The target is a cyclic nucleotide-binding protein from Camelimonas; the sequence shown may be a single domain of it.

Target sequence: MSLDQDVAILARMPALRNFEPDALRLLAFAATHATFQPGAVLFEAGEMAQGAVAVLSGRVILADGGPDIRTEAGPGDLLDEMAMYVDTERTVRAEAAETVTVMVLTRDMVRRVLVEFPASAAAVRDALSDRLDRLSGEIGQIGQRLARLDGE

Starting binder sequence, the first template: MSEEERERRRRRRRNYRKLQAIKRSAGSLSYEELDRLLDELQGEITTSEEFPEIDRLLRRVIRKMHLYYRVFYLLSAFNPRLREGRRRRRR

This is the structural model for those sequences.
Amino acid sequence: MSLDQDVAILARMPALRNFEPDALRLLAFAATHATFQPGAVLFEAGEMAQGAVAVLSGRVILADGGPDIRTEAGPGDLLDEMAMYVDTERTVRAEAAETVTVMVLTRDMVRRVLVEFPASAAAVRDALSDRLDRLSGEIGQIGQRLARLDGE
Amino acid sequence: MSEEERERRRRRRRNYRKLQAIKRSAGSLSYEELDRLLDELQGEITTSEEFPEIDRLLRRVIRKMHLYYRVFYLLSAFNPRLREGRRRRRR
Repeated sequence: MSLDQDVAILARMPALRNFEPDALRLLAFAATHATFQPGAVLFEAGEMAQGAVAVLSGRVILADGGPDIRTEAGPGDLLDEMAMYVDTERTVRAEAAETVTVMVLTRDMVRRVLVEFPASAAAVRDALSDRLDRLSGEIGQIGQRLARLDGE
Repeated sequence: MSEEERERRRRRRRNYRKLQAIKRSAGSLSYEELDRLLDELQGEITTSEEFPEIDRLLRRVIRKMHLYYRVFYLLSAFNPRLREGRRRRRR
């Protein structure tokens, strides 16, 4: 497994594409790699996340996330992306359907990288502002559905 | 207008105000307080087969907004120019 391959995989992930190239290279270099055999549990829903999990190879079954949540992840998927920044809980149970390799991007590691690359932090923050705007729009749509249920 | 129609209008106004308040406060309230406000909204809505889906969607969106605001404010701390300017304005 090469650093260049790791960087290429991270760079395609939506959550990481706003990182500067050198910041991604440092993340890939510092990341912890782990391998899971078929049937092994990567993590349980509700447990505290040690970091985001980037899937490099293999198929992961996702469960316990509730309705409308995807049920599979594979190469190029980043699980629990916000655990790169803050303490948060795992949103799903994750289990290896075959041999799975991952990179773990811990909060401390990411913070150290962002100290060196504050422009990357600003870019991620700005992208997150756009995502918040979209969520605000979803609230508006839900409000219209609630008005309909009130018999109006 | 009938009493039933007036009551429906009052309920709609209450639900609208509560939803707007929840939206405004998503970044500042705890998950427990957000859930409490959402429980109040649920308890005032007429029974419908759609309500469990709407409740689930609303809680997911609000919890996601809360998490994203936490991350947004964290990421703002890595900009020395923003932090330096904030310090000059504080007394």

All structures and binding outcomes here were computed, and no experiment stands behind them.

## Mutant 1: L75M with L82I

Two replacements were made in the starting binder. L75, in helix 3, packed on the target's Y85, A121, V124 and R125. L82, in helix 4, only grazed the target's R125.

According to the prediction, the L75M, L82I variant bound the target no differently from the template, which stayed as it was. M75 kept all four of its partners and added L114, while I82 held no lasting contact. Elsewhere, the binder's Y68 lost its hydrogen bond to R131. Methionine is also large and nonpolar, which probably explains why it suited the same greasy patch.

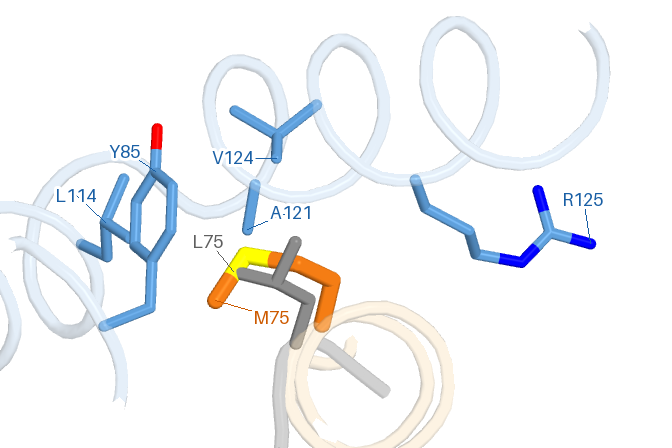
Close-up of L75M, with the old side chain in gray, the new one in orange and the target's Y85, L114, A121, V124 and R125 in blue. Each close-up shows one of several predicted models, with close polar atoms joined by dashes; the text follows the consensus of the predictions, so the two can differ.

## Mutant 2: Y69N

The template was still the starting binder. Y69, in helix 3, packed on the target's L132.

On this prediction, Y69N made binding no different, and the template was kept. N69 still packed on L132, and the binder's F51 picked up a contact with L146. Asparagine is smaller and more polar than tyrosine, so the aromatic ring was probably not essential here.

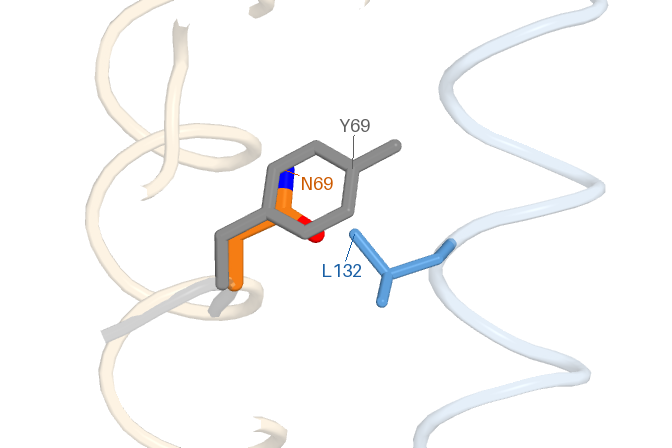
Close-up of Y69N beside the target's L132.

## Mutant 3: K23A

K23, in helix 1, made a hydrogen bond to the target's S136 and packed on S136 and I139. Replacing it with alanine took away both its length and its positive charge.

For the K23A variant, the interface with the target was predicted to bind better, so this mutant became the template. A23 merely brushed I139. Farther along helix 1, R9 and R13 gained salt bridges with the target's D150, and R12 packed on L146; L75 lost Y85. The contacts at position 23 don't explain the gain. The new pairings of opposite charge may have contributed.

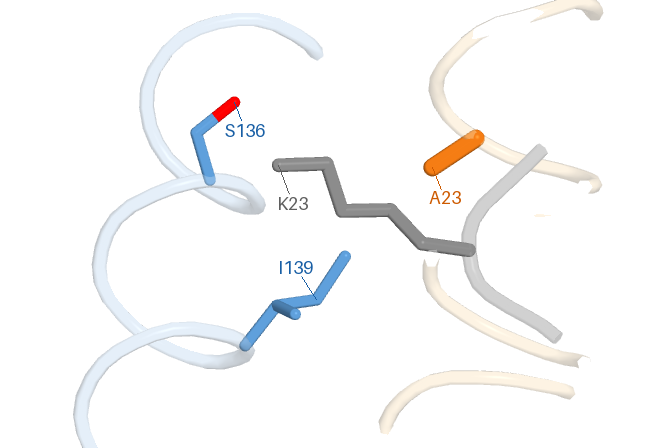
Close-up of K23A near the target's S136 and I139.

## Mutant 4: L19S

The template now carried K23A. L19, one helical turn before position 23, packed on the target's I139. Serine put a small, polar side chain there.

As far as binding the target went, L19S was predicted to be detrimental, and the template stayed in place. S19 still touched I139, but the neighboring Y16 lost its hydrogen bond to the backbone of I139 and its packing on I139 and I142. New contacts from F51, V61 and M65 did not make up for this in the prediction. Serine probably offered too little nonpolar surface to keep this part of helix 1 settled.

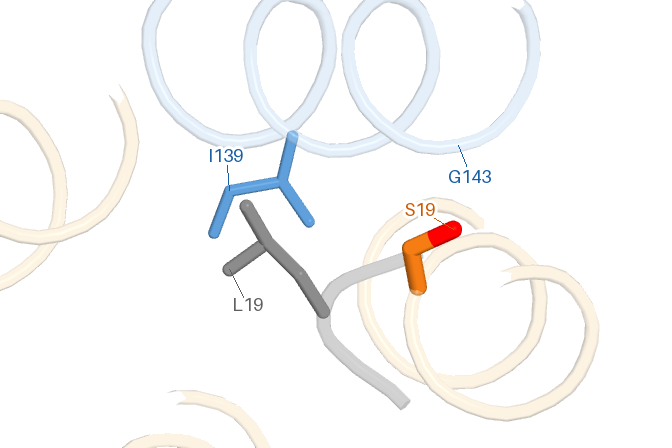
Close-up of L19S, the old binder laid onto the new pose, with the target's I139 and G143.

## Mutant 5: L19V with F72V

Both replacements put valine in place of a larger nonpolar residue. L19 packed on the target's I139, and F72, in helix 3, packed on R125.

If L19V and F72V were made together, the binder was predicted to bind the target far worse. The template was unchanged. The whole binder shifted its position on the target. V19 lost I139 and only skimmed G143 and L146, while V72 packed on R125 and L128. Y16 again lost its contacts with I139 and I142. Lost side-chain bulk is a likely factor, but this pair can't show how much each replacement cost.

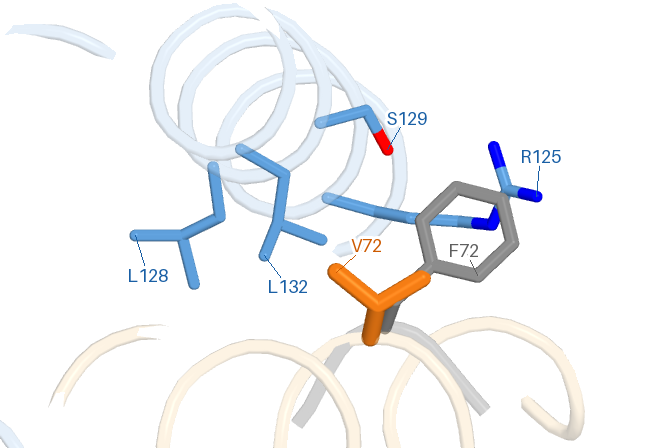
Close-up of F72V with the target's R125, L128, S129 and L132.

## Mutant 6: V71T

V71, in helix 3, packed on the target's Y85, V86 and L128 in the K23A template. Threonine is close to valine in size but carries a hydroxyl group.

V71T yielded a binder that, compared to the template, was predicted to grip the target just as firmly; the template was retained. T71 kept Y85 and L128 but lost V86. Nearby, Y68 lost its hydrogen bond to R131, R70 lost its hydrogen bond to the backbone of D87, and L74 lost Y85. The similar size of the two side chains may be why the change was tolerated.

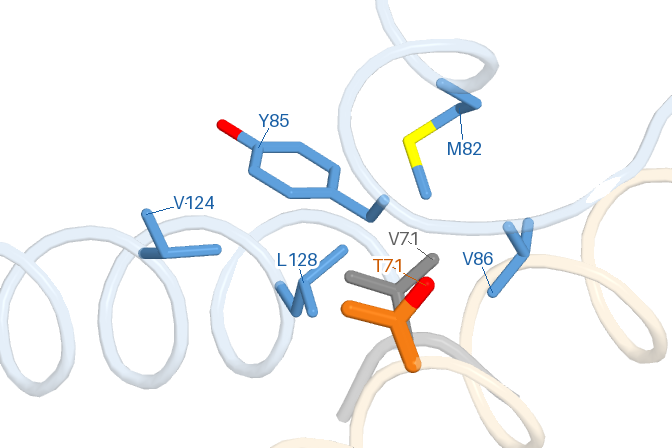
Close-up of V71T with the target's M82, Y85, V86, V124 and L128.

## Mutant 7: Y69K with R86Q

Y69 packed on the target's L132. R86, in helix 5, packed on the same leucine and formed a salt bridge with D133. One replacement introduced a positive charge, and the other removed one.

According to the prediction, the Y69K, R86Q variant bound the target worse than the template, which was not replaced. K69 had no lasting contact, and Q86 only skimmed R125. Y16 lost its hydrogen bond to the backbone of I139 and its packing there, and R9 lost its salt bridge with D150. Glutamine is uncharged and cannot replace the salt bridge to D133, which may have mattered, but the two replacements were not separated.

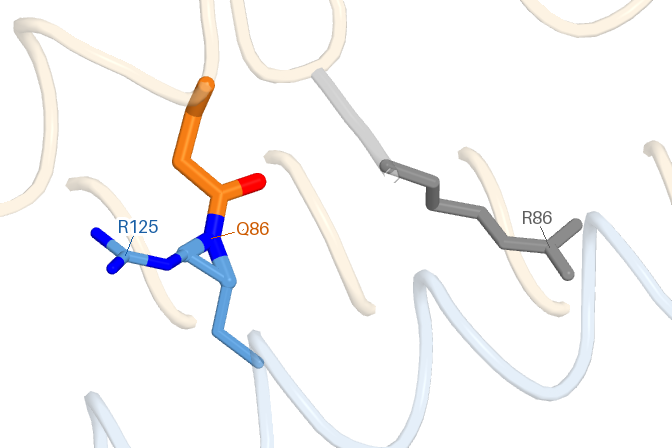
Close-up of R86Q, the old binder laid onto the new pose, with the target's R125.

## Mutant 8: R12M

R12, in helix 1, packed on the target's L146 and formed a salt bridge with D150. Methionine kept a long side chain but gave up the charge.

On this prediction, R12M made binding no different, and the template stood. M12 still packed on L146. R9 lost its salt bridge with D150 but gained a hydrogen bond to the backbone of L149, and E53 lost R145. The nonpolar contact with L146 was perhaps enough to offset the missing charge.

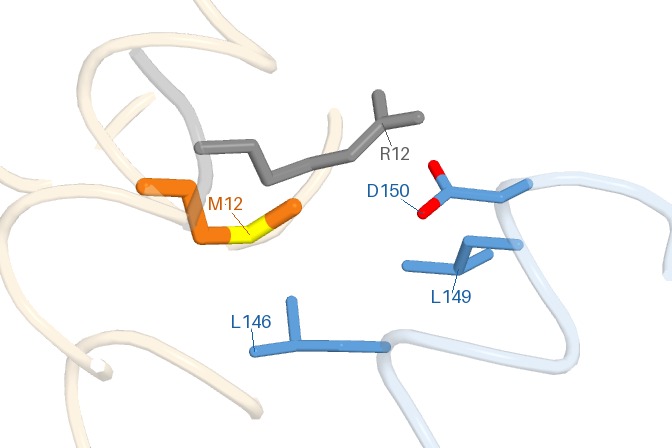
Close-up of R12M with the target's L146, L149 and D150.

## Mutant 9: Y69L with L82A

Y69 packed on the target's L132. In this template L82 packed on A121, A122 and R125, and its backbone made a hydrogen bond to R125.

For the Y69L, L82A variant, the interface with the target was predicted to bind no differently, so the template remained. L69 still packed on L132, but A82 had no steady contact. R9 and R12 lost their salt bridges with D150, while F51, R60 and V61 gained contacts with L149, I69 and I142. Leucine's nonpolar side chain was a natural match for L132; the contacts don't show why losing those at 82 cost nothing.

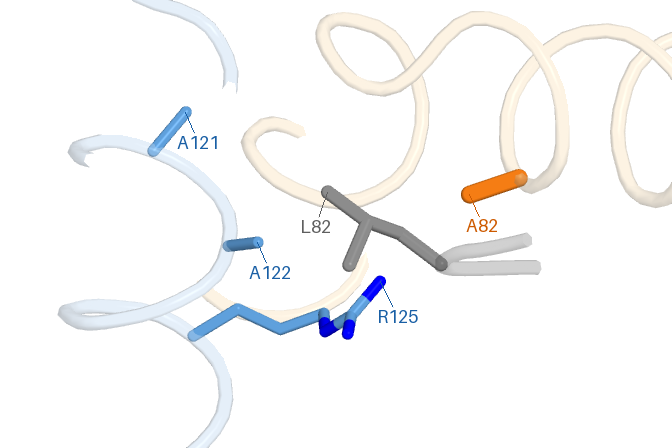
Close-up of L82A with the target's A121, A122 and R125.

## Mutant 10: Y69V

This mutant changed position 69 alone, exchanging the tyrosine that packed on the target's L132 for a smaller, nonpolar valine.

As far as binding the target went, Y69V was predicted to be neutral, and the template did not change. V69 only just reached L132. V61 gained I142 and L75 gained Y85, while R12 lost its salt bridge with D150 and E53 lost R145. As with asparagine, the aromatic ring appeared dispensable.

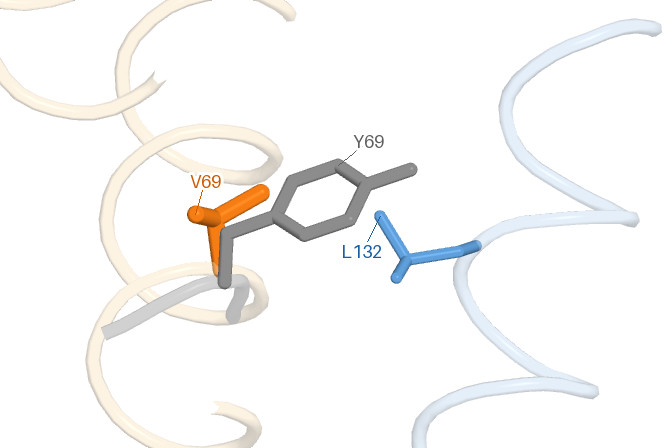
Close-up of Y69V beside the target's L132.

## Mutant 11: L58S

L58, in helix 3, packed on the target's I142. Serine replaced that nonpolar side chain with a small, polar one.

If L58S was made, the binder was predicted to bind the target equally well. The template was left alone. S58 hardly met I142, F51 gained L149, and Y68 lost its hydrogen bond to R131. Serine is a poorer partner for isoleucine, so this single contact probably carried little weight.

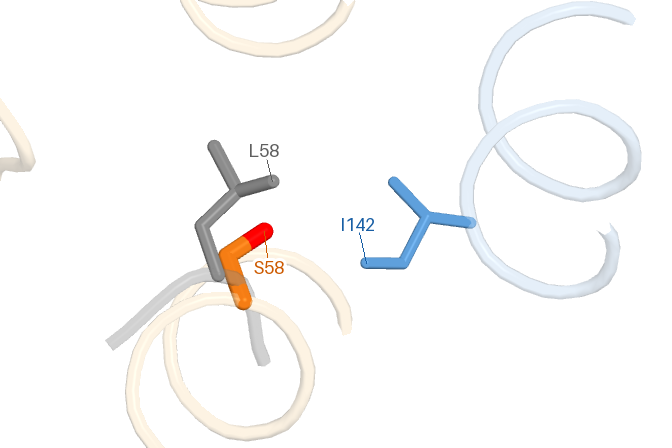
Close-up of L58S with the target's I142.

## Mutant 12: I45V with I54L

I45, in a loop, had no steady contact with the target in this template. I54, in helix 3, packed on L146 and L149. Both replacements exchanged one branched or nonpolar side chain for another.

I45V and I54L yielded a binder that, compared to the template, was predicted to grip the target more firmly, and both were carried forward alongside K23A. V45 still had no steady contact, and L54 now packed on R145. F51 gained L149 and V61 gained I142, while R9 and R12 lost their salt bridges with D150. The contacts don't settle the reason, and the two replacements were never tested apart.

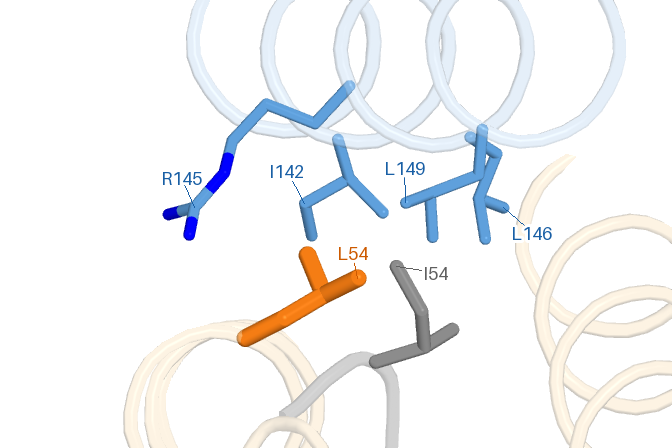
Close-up of I54L with the target's I142, R145, L146 and L149.

## Mutant 13: F51Y

The template now held K23A, I45V and I54L. F51, in a loop, packed on the target's L149. Tyrosine kept the ring and added a hydroxyl group.

According to the prediction, the F51Y variant bound the target no differently from the template, which was kept. Y51 still packed on L149, R9 regained a salt bridge with D150, and L82 packed on R125. The shared aromatic ring probably explains the preserved contact.

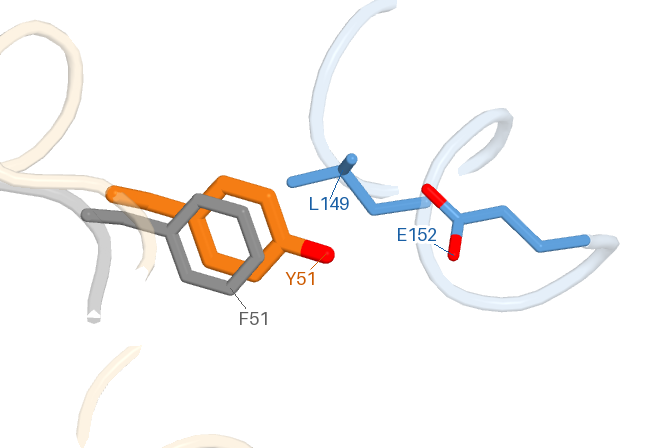
Close-up of F51Y with the target's L149 and E152.

## Mutant 14: L19S

The earlier serine replacement was repeated in the newer template, where L19 again packed on the target's I139.

On this prediction, L19S made binding weaker, and the template was not updated. S19 still touched I139, but Y16 lost both its packing on I139 and its hydrogen bond to that residue's backbone. R12 gained a salt bridge with D150, which did not rescue the mutant. The likely reason is the same as before: too little nonpolar surface at position 19.

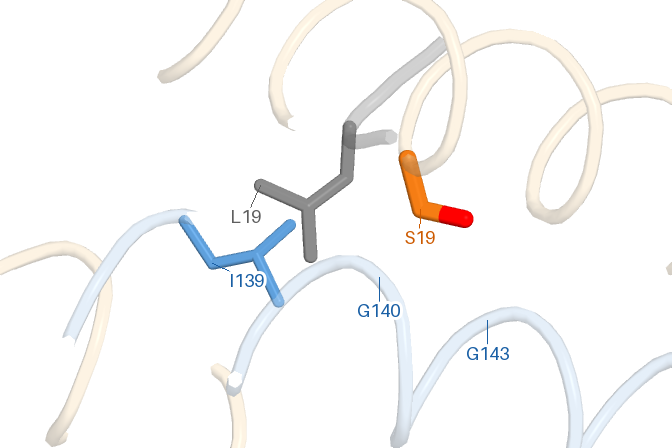
Close-up of L19S in the newer template, the old binder laid onto the new pose, with the target's I139, G140 and G143.

## Mutant 15: Q20M

Q20, in helix 1, had no steady contact with the target. Methionine offered a long, nonpolar side chain instead.

For the Q20M variant, the interface with the target was predicted to bind no differently, and the template held. M20 packed on I139, as did V61. Nonpolar methionine suits isoleucine, but the added contact brought no predicted gain.

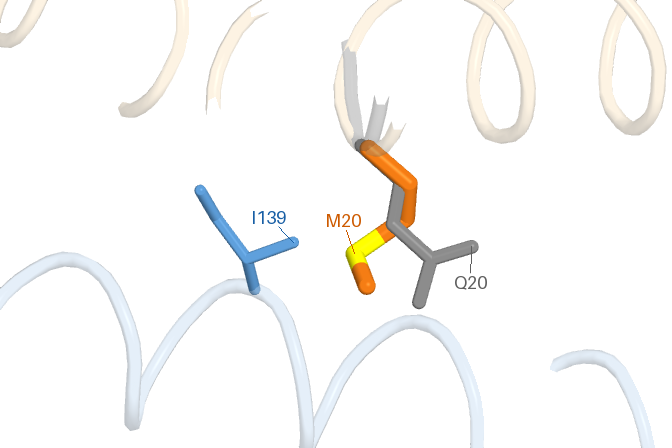
Close-up of Q20M with the target's I139.

## The final binder

The best design was the last template, carrying K23A, I45V and I54L. It was predicted to bind far better than the starting binder.

Final binder sequence: MSEEERERRRRRRRNYRKLQAIARSAGSLSYEELDRLLDELQGEVTTSEEFPELDRLLRRVIRKMHLYYRVFYLLSAFNPRLREGRRRRRR

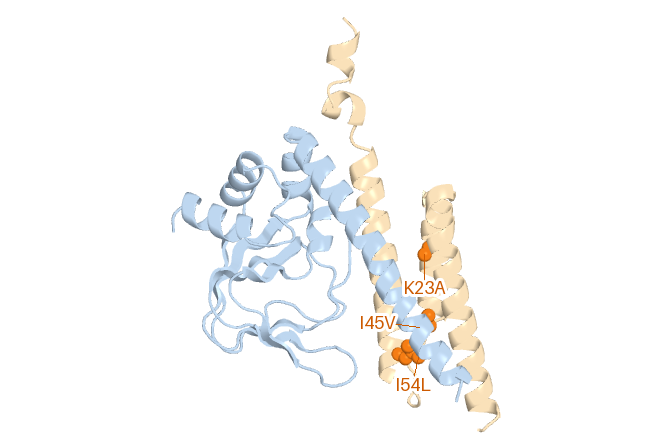
The whole final complex, with the target in pale blue, the binder in pale orange and the side chains that differ from the start as orange spheres.

## What this target wants from a binder

The predictions favor a large nonpolar residue at binder position 19, facing the target's I139. Serine was worse there in two templates, and valine was part of a far worse pair. In every one of those mutants, and in Y69K with R86Q, Y16 lost its contacts with I139. Y16 was never replaced, but keeping it in place looks wise.

At position 23, alanine was favored over lysine, even though lysine made more contacts. Valine at 45 and leucine at 54 were favored as a pair, with the credit unassigned.

Helix 3 lays a largely nonpolar face along the target's M82, Y85, L128, L132, L135 and I142. Several positions there were forgiving: 58 accepted serine, 69 accepted asparagine or valine, and 71 accepted threonine. Methionine at 75 and leucine at 69 were also tolerated, each within a neutral pair. Lysine at 69 and loss of the arginine at 86 are best avoided together, though which one did the harm is unknown. Valine at 72 carries a similar doubt.

Arginines near D150 suit its negative charge, but their salt bridges came and went without a matching change in predicted binding. The broader lesson is to protect the L19 and Y16 region first, and not to judge a replacement only by the number of contacts it makes.